Designing a minibinder for a Pedobacter HmuY-like protein

A binder at this site faces two kinds of chemistry at once: a long, mostly hydrophobic helix with lysines near its start, and a patch of strands and loops where aromatic rings lie among arginines and small polar groups. The target is a heme-binding HmuY-like protein from Pedobacter, and the binder has 90 residues in three helices.

Target sequence: MKMKFLKLTFAIATLAILGTACKKEAVQPDNKLALQNATAVIAVDSTEAGVVTNSSTSPTSWTAVGYDLLNNVVASSGNQVNFDSNFNGNITIAGTNSLGYYDSPSVTNVTGITLTAVSSVTLGAISTLGSNTATVVGWYNYDRVNRTITPVAQRYAVVGNGSTIAGSTRLYVVQLDGVTTSGTYNTTVNFHIKRLK

Starting binder: SNEEESEEIIEEIFEVIDKILELAFKIKLRGSHTKSEVEELEKLHEKLKNLLKDYMFVNANSKDPDKKKFIELVHEFIKIAEEIIDELKQ

Co-folded model of the target and the binder:
């Protein structure tokens, strides 16, 4: 990496000399967090669509966006999870909540996931679901050929309001629908939430 | 592996950077440009933006500060290239 930095720094300097003087403007992250008015909580066994957007002008300012699954809103407090990392594509535990994942043998839509099915298996605790690799369980694959995020089929994030999923009094399943980008650093994360208890 | 794919993307990034520099240098030395040269710069610029996106997604699980710095530097190059292209199109 060190030789790559030197080469890249030289390339930047060379290009700046060849063109008009480029001003180094530190563009501050412009992350919009919309705090919504209180709404009715998601009812048990109901499913709702959720969305997170990030309108950053910086490729490294992926400010975590808190999400209150109970109220289905972006929230900086009372959220059970954050959407974070590059393009905000990772779902990560917030506070004293818990996260696991459930791989359904047959159910392809979050509306079909039941409390009975999730409760019948022991879910290992994890801190985040992001990019799926050979060694790290995630909830999306990046297809470089088509530049698409492909959700891992039949994989559902399971979120509890307690420090363990088993000990939680409220449970949610979250299915990633997709991560879409526009320009270089604008992202939209679409998902569906089903409340199980 | 993700690290092998990450290194392949880095190699592709430098290949595109080298092509942009070569073409920009040619234009500067000659003191003039053609529409075809501007179109090639635009194509290379778009390709570089797409490669940076690839790099960011492949490294989405990483907290390595060197990868963050690499992303920042490639972004800076992309910005300067964009300004050059915009000026040439005027």
């Amino acid at each position: 990496m060190k030789m790559k930095f030197l080469k890249l720094t030289f390339a930047i300097a060379t290009l700046a000399i060849l063109g008009t003087a480029c001003k180094k403007e530190a563009v501050q992250p412009d992350n919009k967090l919309a705090l919504q008015n209180a709404t009715a909580v998601i009812a048990v066994d109901s499913t709702e669509a959720g969305v997170v957007t990030n309108s950053s002008t910086s490729p490294t300012s992926w400010t975590a966006v808190g999400y209150d699954l109970l109220n289905n809103v972006v929230a900086s407090s009372g959220n059970q999870v954050n959407f974070d990392s590059n393009f905000n594509g990772n779902i990560t535990i917030a506070g004293t909540n818990s996260l696991g994942y459930y791989d359904s043998p047959s159910v392809t839509n979050v509306t079909g996931i039941t409390l009975t099915a999730v409760s019948s298996v022991t879910l290992g605790a994890i801190s985040t679901l992001g990019s799926n690799t050979a060694t790290v369980v995630g909830w999306y694959n990046y297809d470089r050929v088509n530049r698409t995020i492909t959700p891992v089929a039949q994989r559902y994030a399971v979120v509890g309001n307690g420090s363990t999923i088993a000990g939680s009094t409220r449970l949610y399943v979250v299915q990633l629908d997709g991560v879409t980008t526009s320009g270089t650093y604008n992202t939209t994360v679409n998902f569906h939430i089903k409340r199980l208890k | 592996s993700n690290e092998e794919e990450s290194e392949e993307i880095i190699e592709e990034i430098f290949e595109v950077i080298d092509k942009i520099l070569e073409l920009a240098f040619k234009i500067k030395l000659r003191g003039s440009h053609t529409k075809s040269e501007v179109e090639e710069l635009e194509k290379l610029h778009e390709k570089l933006k797409n490669l940076l996106k690839d790099y960011m997604f492949v490294n989405a699980n990483s907290k390595d500060p060197d990868k963050k710095k690499f992303i920042e530097l490639v972004h800076e190059f992309i910005k300067i290239a964009e300004e050059i292209i915009d000026e040439l199109k005027q």

Nothing here is measured experimentally; all structures and binding effects are computational predictions. Each round edits the baseline, the best design so far, and is compared with it.

1. What do A24→Y in helix 1 and K79→Y in helix 3 do to the starting design? Predicted binding is about the same, and neither is kept. Binder A24 only grazes target L15 and L18, whereas tyrosine rests against both and reaches G19. Position 79 makes no lasting contact in either form. The added contact brings no evident net benefit.

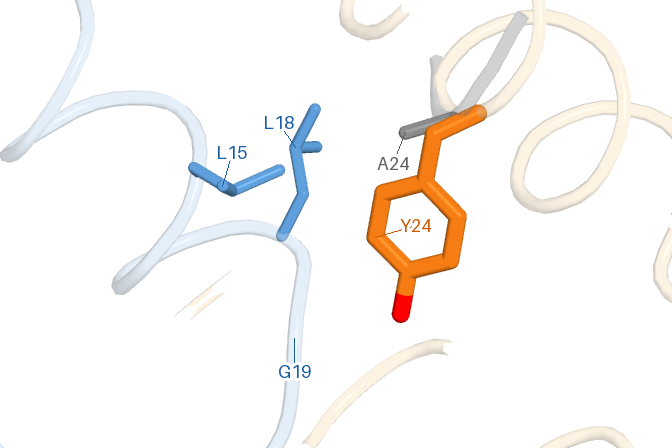
A24→Y beside target L15, L18 and G19, with the old side chain gray, the new one orange and target residues blue. In every panel, a dashed line is a polar contact in that particular model; the text follows the consensus of the predictions, so the two can differ.

2. How does the design fare with V58→M in helix 2 and E76→D in helix 3? It matches the baseline in silico, so the baseline stands. Methionine settles against target Y142, which valine hardly reaches, while the shorter aspartate nearly lets go of target I12. Binder M56 also loses its packing against target N86. These gains and losses may cancel.

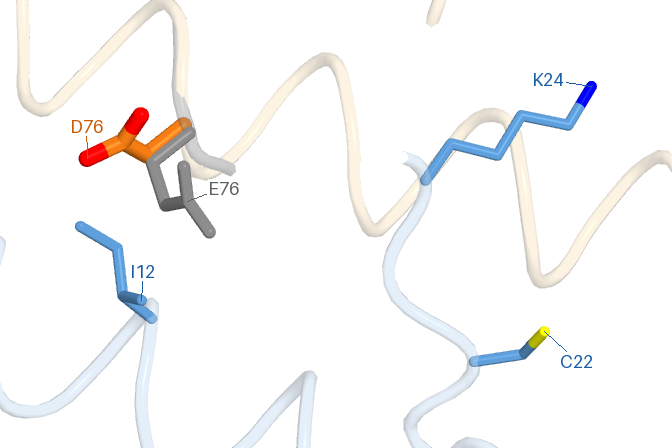
E76→D with target I12, C22 and K24.

3. What follows from N50→F in helix 2 and E87→R in helix 3? The pair is expected to make little difference and is set aside. Phenylalanine lies against target R147, as asparagine does. Arginine trades the glutamate's contact with target T20 for one with C22 and a hydrogen bond to the G19 backbone, apparently an even exchange.

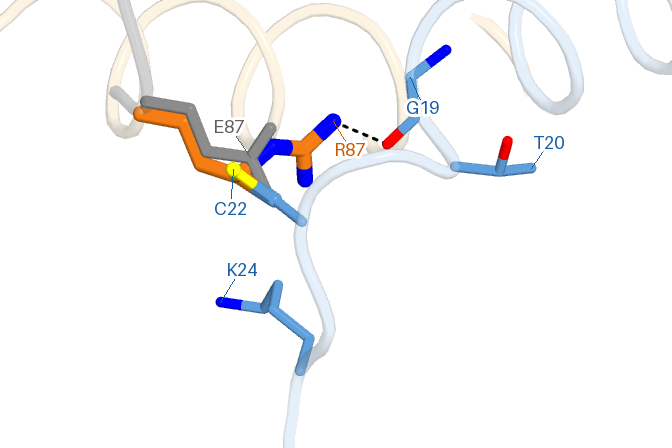
E87→R with target G19, T20, C22 and K24.

4. What happens when A60→I, in the loop after helix 2, accompanies E87→T? The edits are predicted to diminish binding and are dropped. Isoleucine keeps the backbone hydrogen bond to target S85 and adds contacts with N86 and S131, but threonine scarcely reaches target T20. Binder M56 and F57 lose target Y185 and T181, respectively. A branched loop residue may displace its neighbours, though neither edit is tested alone.

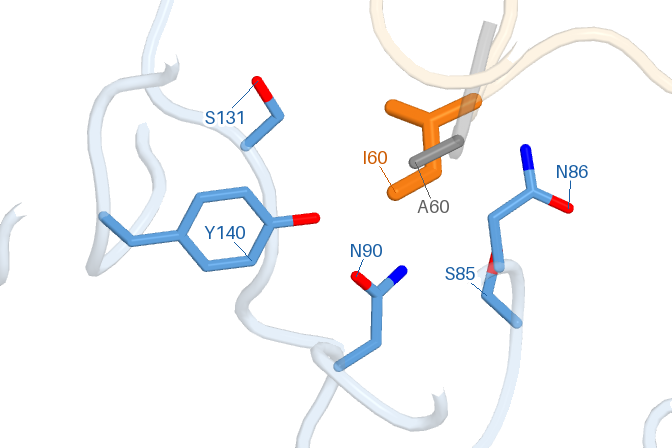
A60→I among target S85, N86, N90, S131 and Y140.

5. How do K53→N in helix 2 and L73→T in helix 3 compare with the baseline? This variant underperforms in silico and is not kept. Binder K53 lies along target F87 and hydrogen-bonds to T181, while asparagine makes only glancing contacts. Threonine at 73 retains target L8 and I12 but loses F5. Both replacements are shorter and offer less hydrocarbon, so either could be responsible.

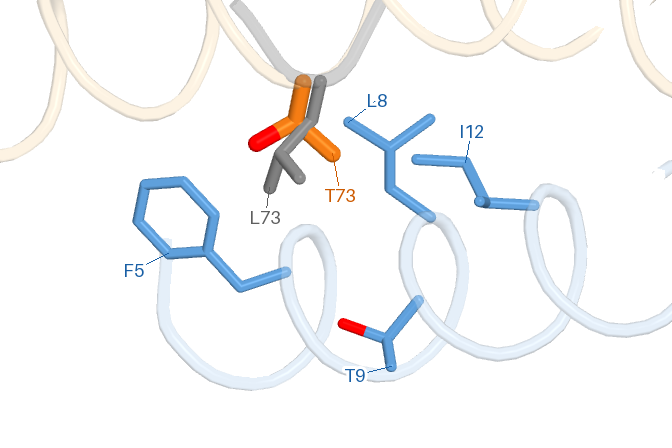
L73→T with target F5, L8, T9 and I12.

6. What if A60→I is paired with F77→W in helix 3? The combination is predicted to destabilize the complex greatly, and the baseline stays. Isoleucine now touches target N86 and Y140, without the backbone bond to S85. Tryptophan keeps the phenylalanine's contacts with target A11, I12 and L15 and adds a hydrogen bond to the A11 backbone. Binder N2, F57 and I71 all lose contacts, suggesting that the added bulk shifts the binder.

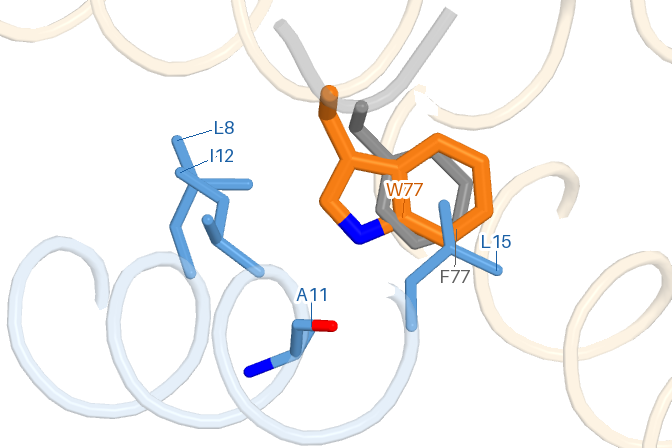
F77→W with target L8, A11, I12 and L15.

7. What is the effect of L52→Y in helix 2 with F70→W in helix 3? Together they are expected to hurt, so neither carries forward. Tyrosine turns a faint contact with target Y185 into packing and a hydrogen bond, and also meets T184. Tryptophan adds target K4 to F5 and L8. However, binder K68 and I71 leave target T60, and binder M56 stops packing against target N86. The larger rings may gain their contacts at the expense of the surrounding fit.

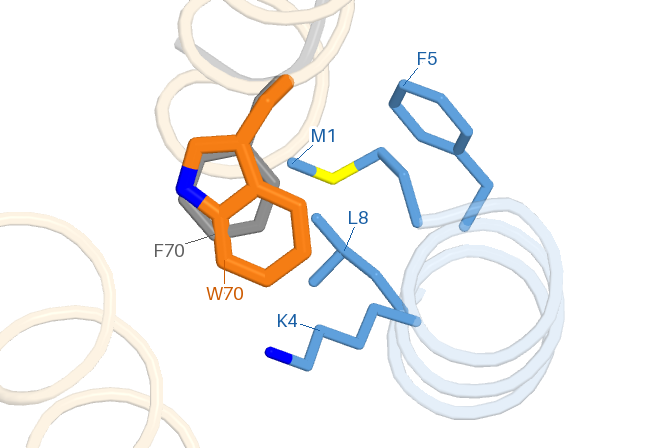
F70→W with target M1, K4, F5 and L8.

8. Where do D54→M and M56→Q, both in helix 2, leave the design? It underperforms severely in silico and is discarded. In the baseline, D54 forms salt bridges with target R144 and R147 and a hydrogen bond with Y142, while M56 nestles among target P59, N86, F87 and Y185. The variant cannot be placed reliably, so its contacts are unknown. Removing a paired charge while putting an amide in a largely hydrophobic site is a plausible cause.

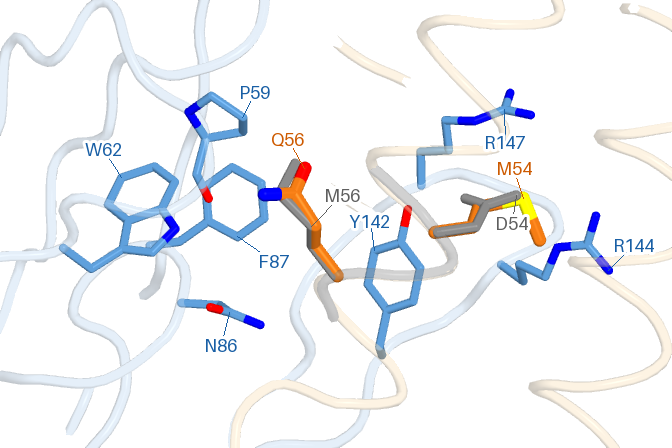
M56→Q and D54→M, laid onto the earlier design's pose, with target P59, W62, N86, F87, Y142, R144 and R147.

9. What does D54→M do alongside A24→W? The pair is predicted to diminish binding and is not adopted. Methionine still touches target Y142 and R144, but the salt bridges and hydrogen bond at 54 vanish. Tryptophan covers target L15, L18 and G19, as tyrosine does in round 1. Among other shifts, binder E8 gains a salt bridge to target R144. The lost aspartate is the likelier cause, though this round does not isolate it.

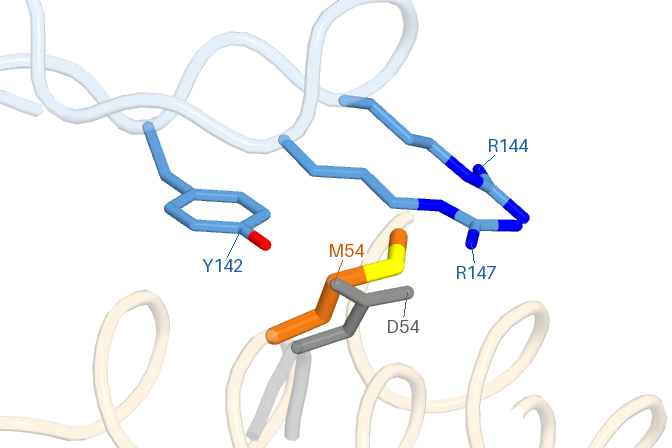
D54→M with target Y142, R144 and R147.

10. What comes of L29→V in helix 1 and F57→L in helix 2? The variant outperforms the baseline in silico and takes its place, carrying both edits forward. Position 29 has no persistent target contact before or after. Leucine at 57 keeps target F87, Y142 and I149 and gives up T181. It may sit more comfortably among those rings, but the contacts alone do not explain the gain.

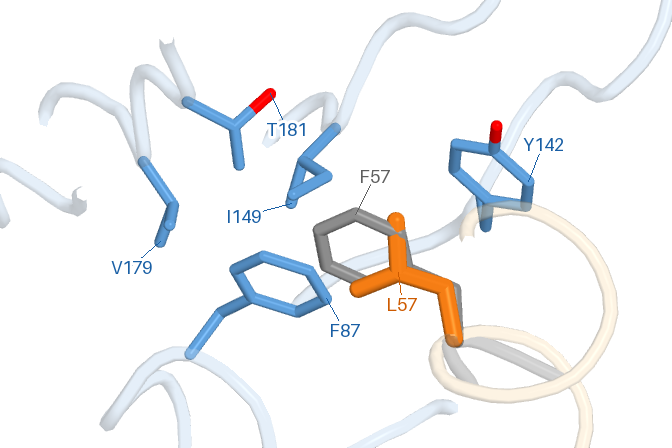
F57→L with target F87, Y142, I149, V179 and T181.

11. How does this baseline respond to D66→F and F77→Y in helix 3? Computed binding hardly moves, and both edits are left behind. Phenylalanine at 66 keeps target F5 but loses M1. Tyrosine at 77 meets the same target A11, I12 and L15 as before, and its hydroxyl finds no hydrogen-bond partner on the target.

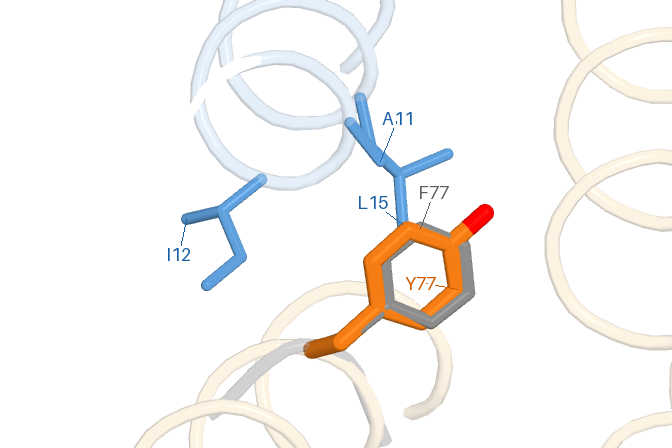
F77→Y with target A11, I12 and L15.

12. What about F14→N in helix 1 with L51→E in helix 2? The design is level with the baseline in silico and does not replace it. Asparagine gives up the ring's contacts with target K4, K7 and L8, while position 51 goes from brushing target R144 to brushing R147. Target R144 exchanges its salt bridge to binder D54 for bridges to binder E5 and E8, which may offset the lost packing.

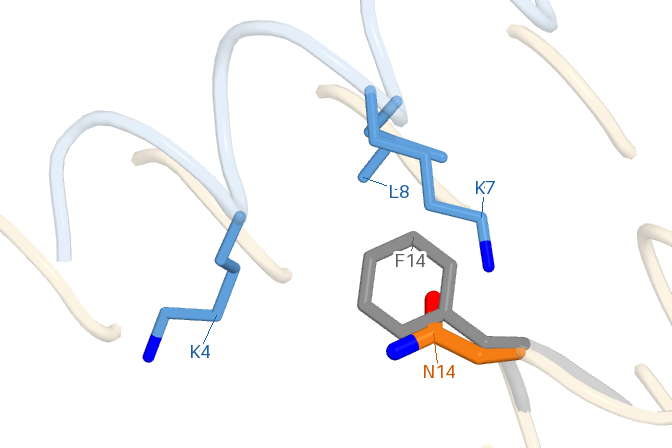
F14→N with target K4, K7 and L8.

13. What results from I10→Y in helix 1 and E72→L in helix 3? They are predicted to destabilize the complex and are dropped. Tyrosine replaces packing against target K4 with contacts to M1 and M3 and hydrogen bonds to the K2 and K4 backbone. Leucine still touches target T60 but cannot hydrogen-bond to it as glutamate does. Binder E7 also loses its salt bridge to target K4. These polar losses may outweigh the gains, which include a bridge from binder D18 to target K7.

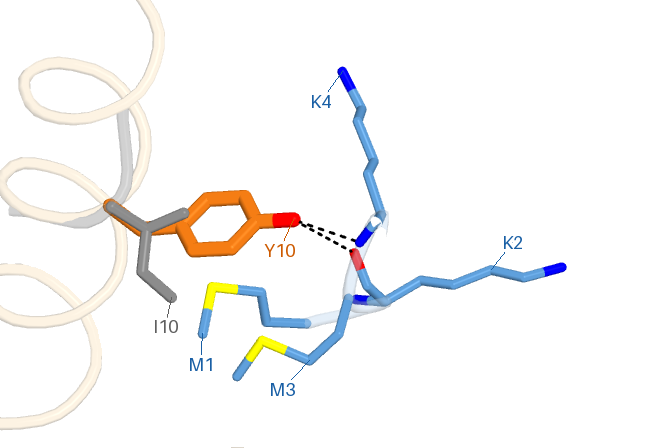
I10→Y with target M1, K2, M3 and K4.

14. How does A24→W behave with A81→V in helix 3? The pair is expected neither to help nor to hurt, so the baseline is retained. Tryptophan again covers target L15, L18 and G19, and valine, like alanine, only skims L15. Binder I80 and I84 lose target A16 and G19, respectively, so packing seems merely redistributed. This result strengthens the suspicion against D54→M in round 9.

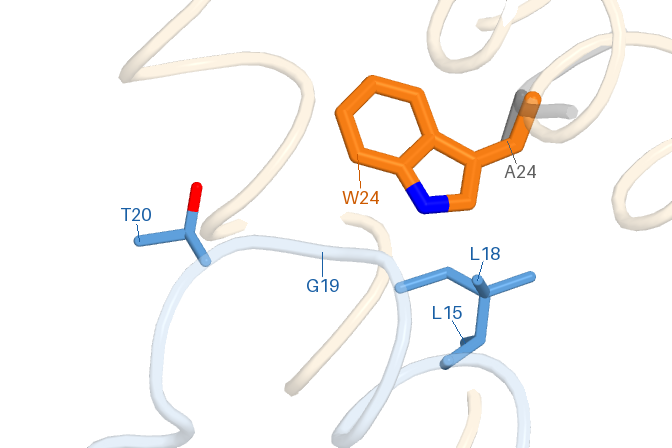
A24→W with target L15, L18, G19 and T20.

15. What do N2→V in helix 1 and N50→L in helix 2 bring? They are predicted to boost binding, and both join the baseline. The partners are unchanged: target T133 for position 2 and target R147 for position 50. Aliphatic groups may meet the threonine's methyl and the arginine's hydrocarbon stem without the cost of stripping water from an amide. Neither edit can be credited alone, and the neutral round containing N50→F suggests that hydrophobicity at 50 is not automatically enough.

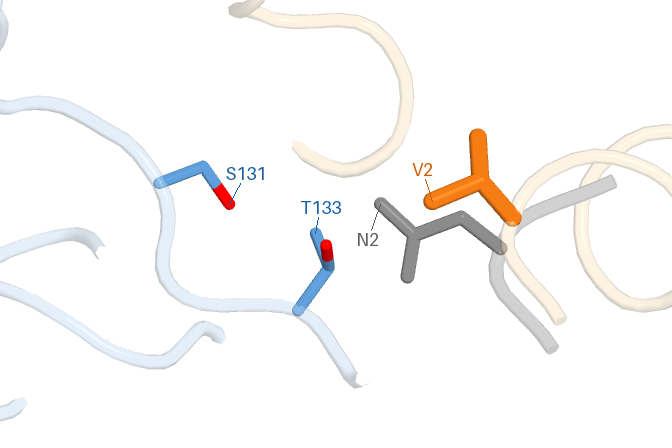
N2→V with target S131 and T133.

The best design overall carries N2→V, L29→V, N50→L and F57→L. It far outperforms the start in silico, and its interface is modelled with confidence.

Final binder: SVEEESEEIIEEIFEVIDKILELAFKIKVRGSHTKSEVEELEKLHEKLKLLLKDYMLVNANSKDPDKKKFIELVHEFIKIAEEIIDELKQ

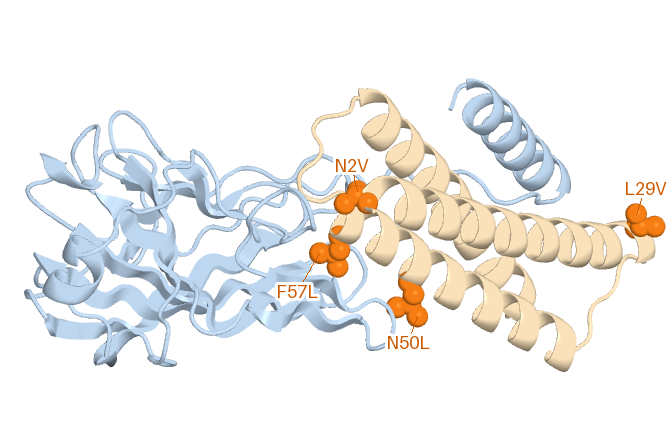
The whole final complex, with the target pale blue, the binder pale orange and the side chains that differ from the start as orange spheres.

Against the target's strands and loops, the predictions favor a binder whose helix 2 combines flexible hydrophobic side chains with well-placed charges. Binder M56 and L57 lie against target F87 and its neighbours, and binder L50 against target R147. Binder D54 pairs with target R144 and R147, while binder K53 is long enough to bond to target T181. Nearby, the favored binder has valine at 2, a small alanine at 60 and a glutamate at 72 that bonds to target T60.

Along the target's helix, the predictions favor keeping the hydrophobic face formed by binder L21, F70, L73, F77, I80 and I84, with no sign that larger rings help. Because the edits come in pairs, the cautions are inferences: avoid removing the charge at 54, putting small or neutral polar residues at 53, 56 or 73, crowding position 60, or placing tryptophan at 70 or 77.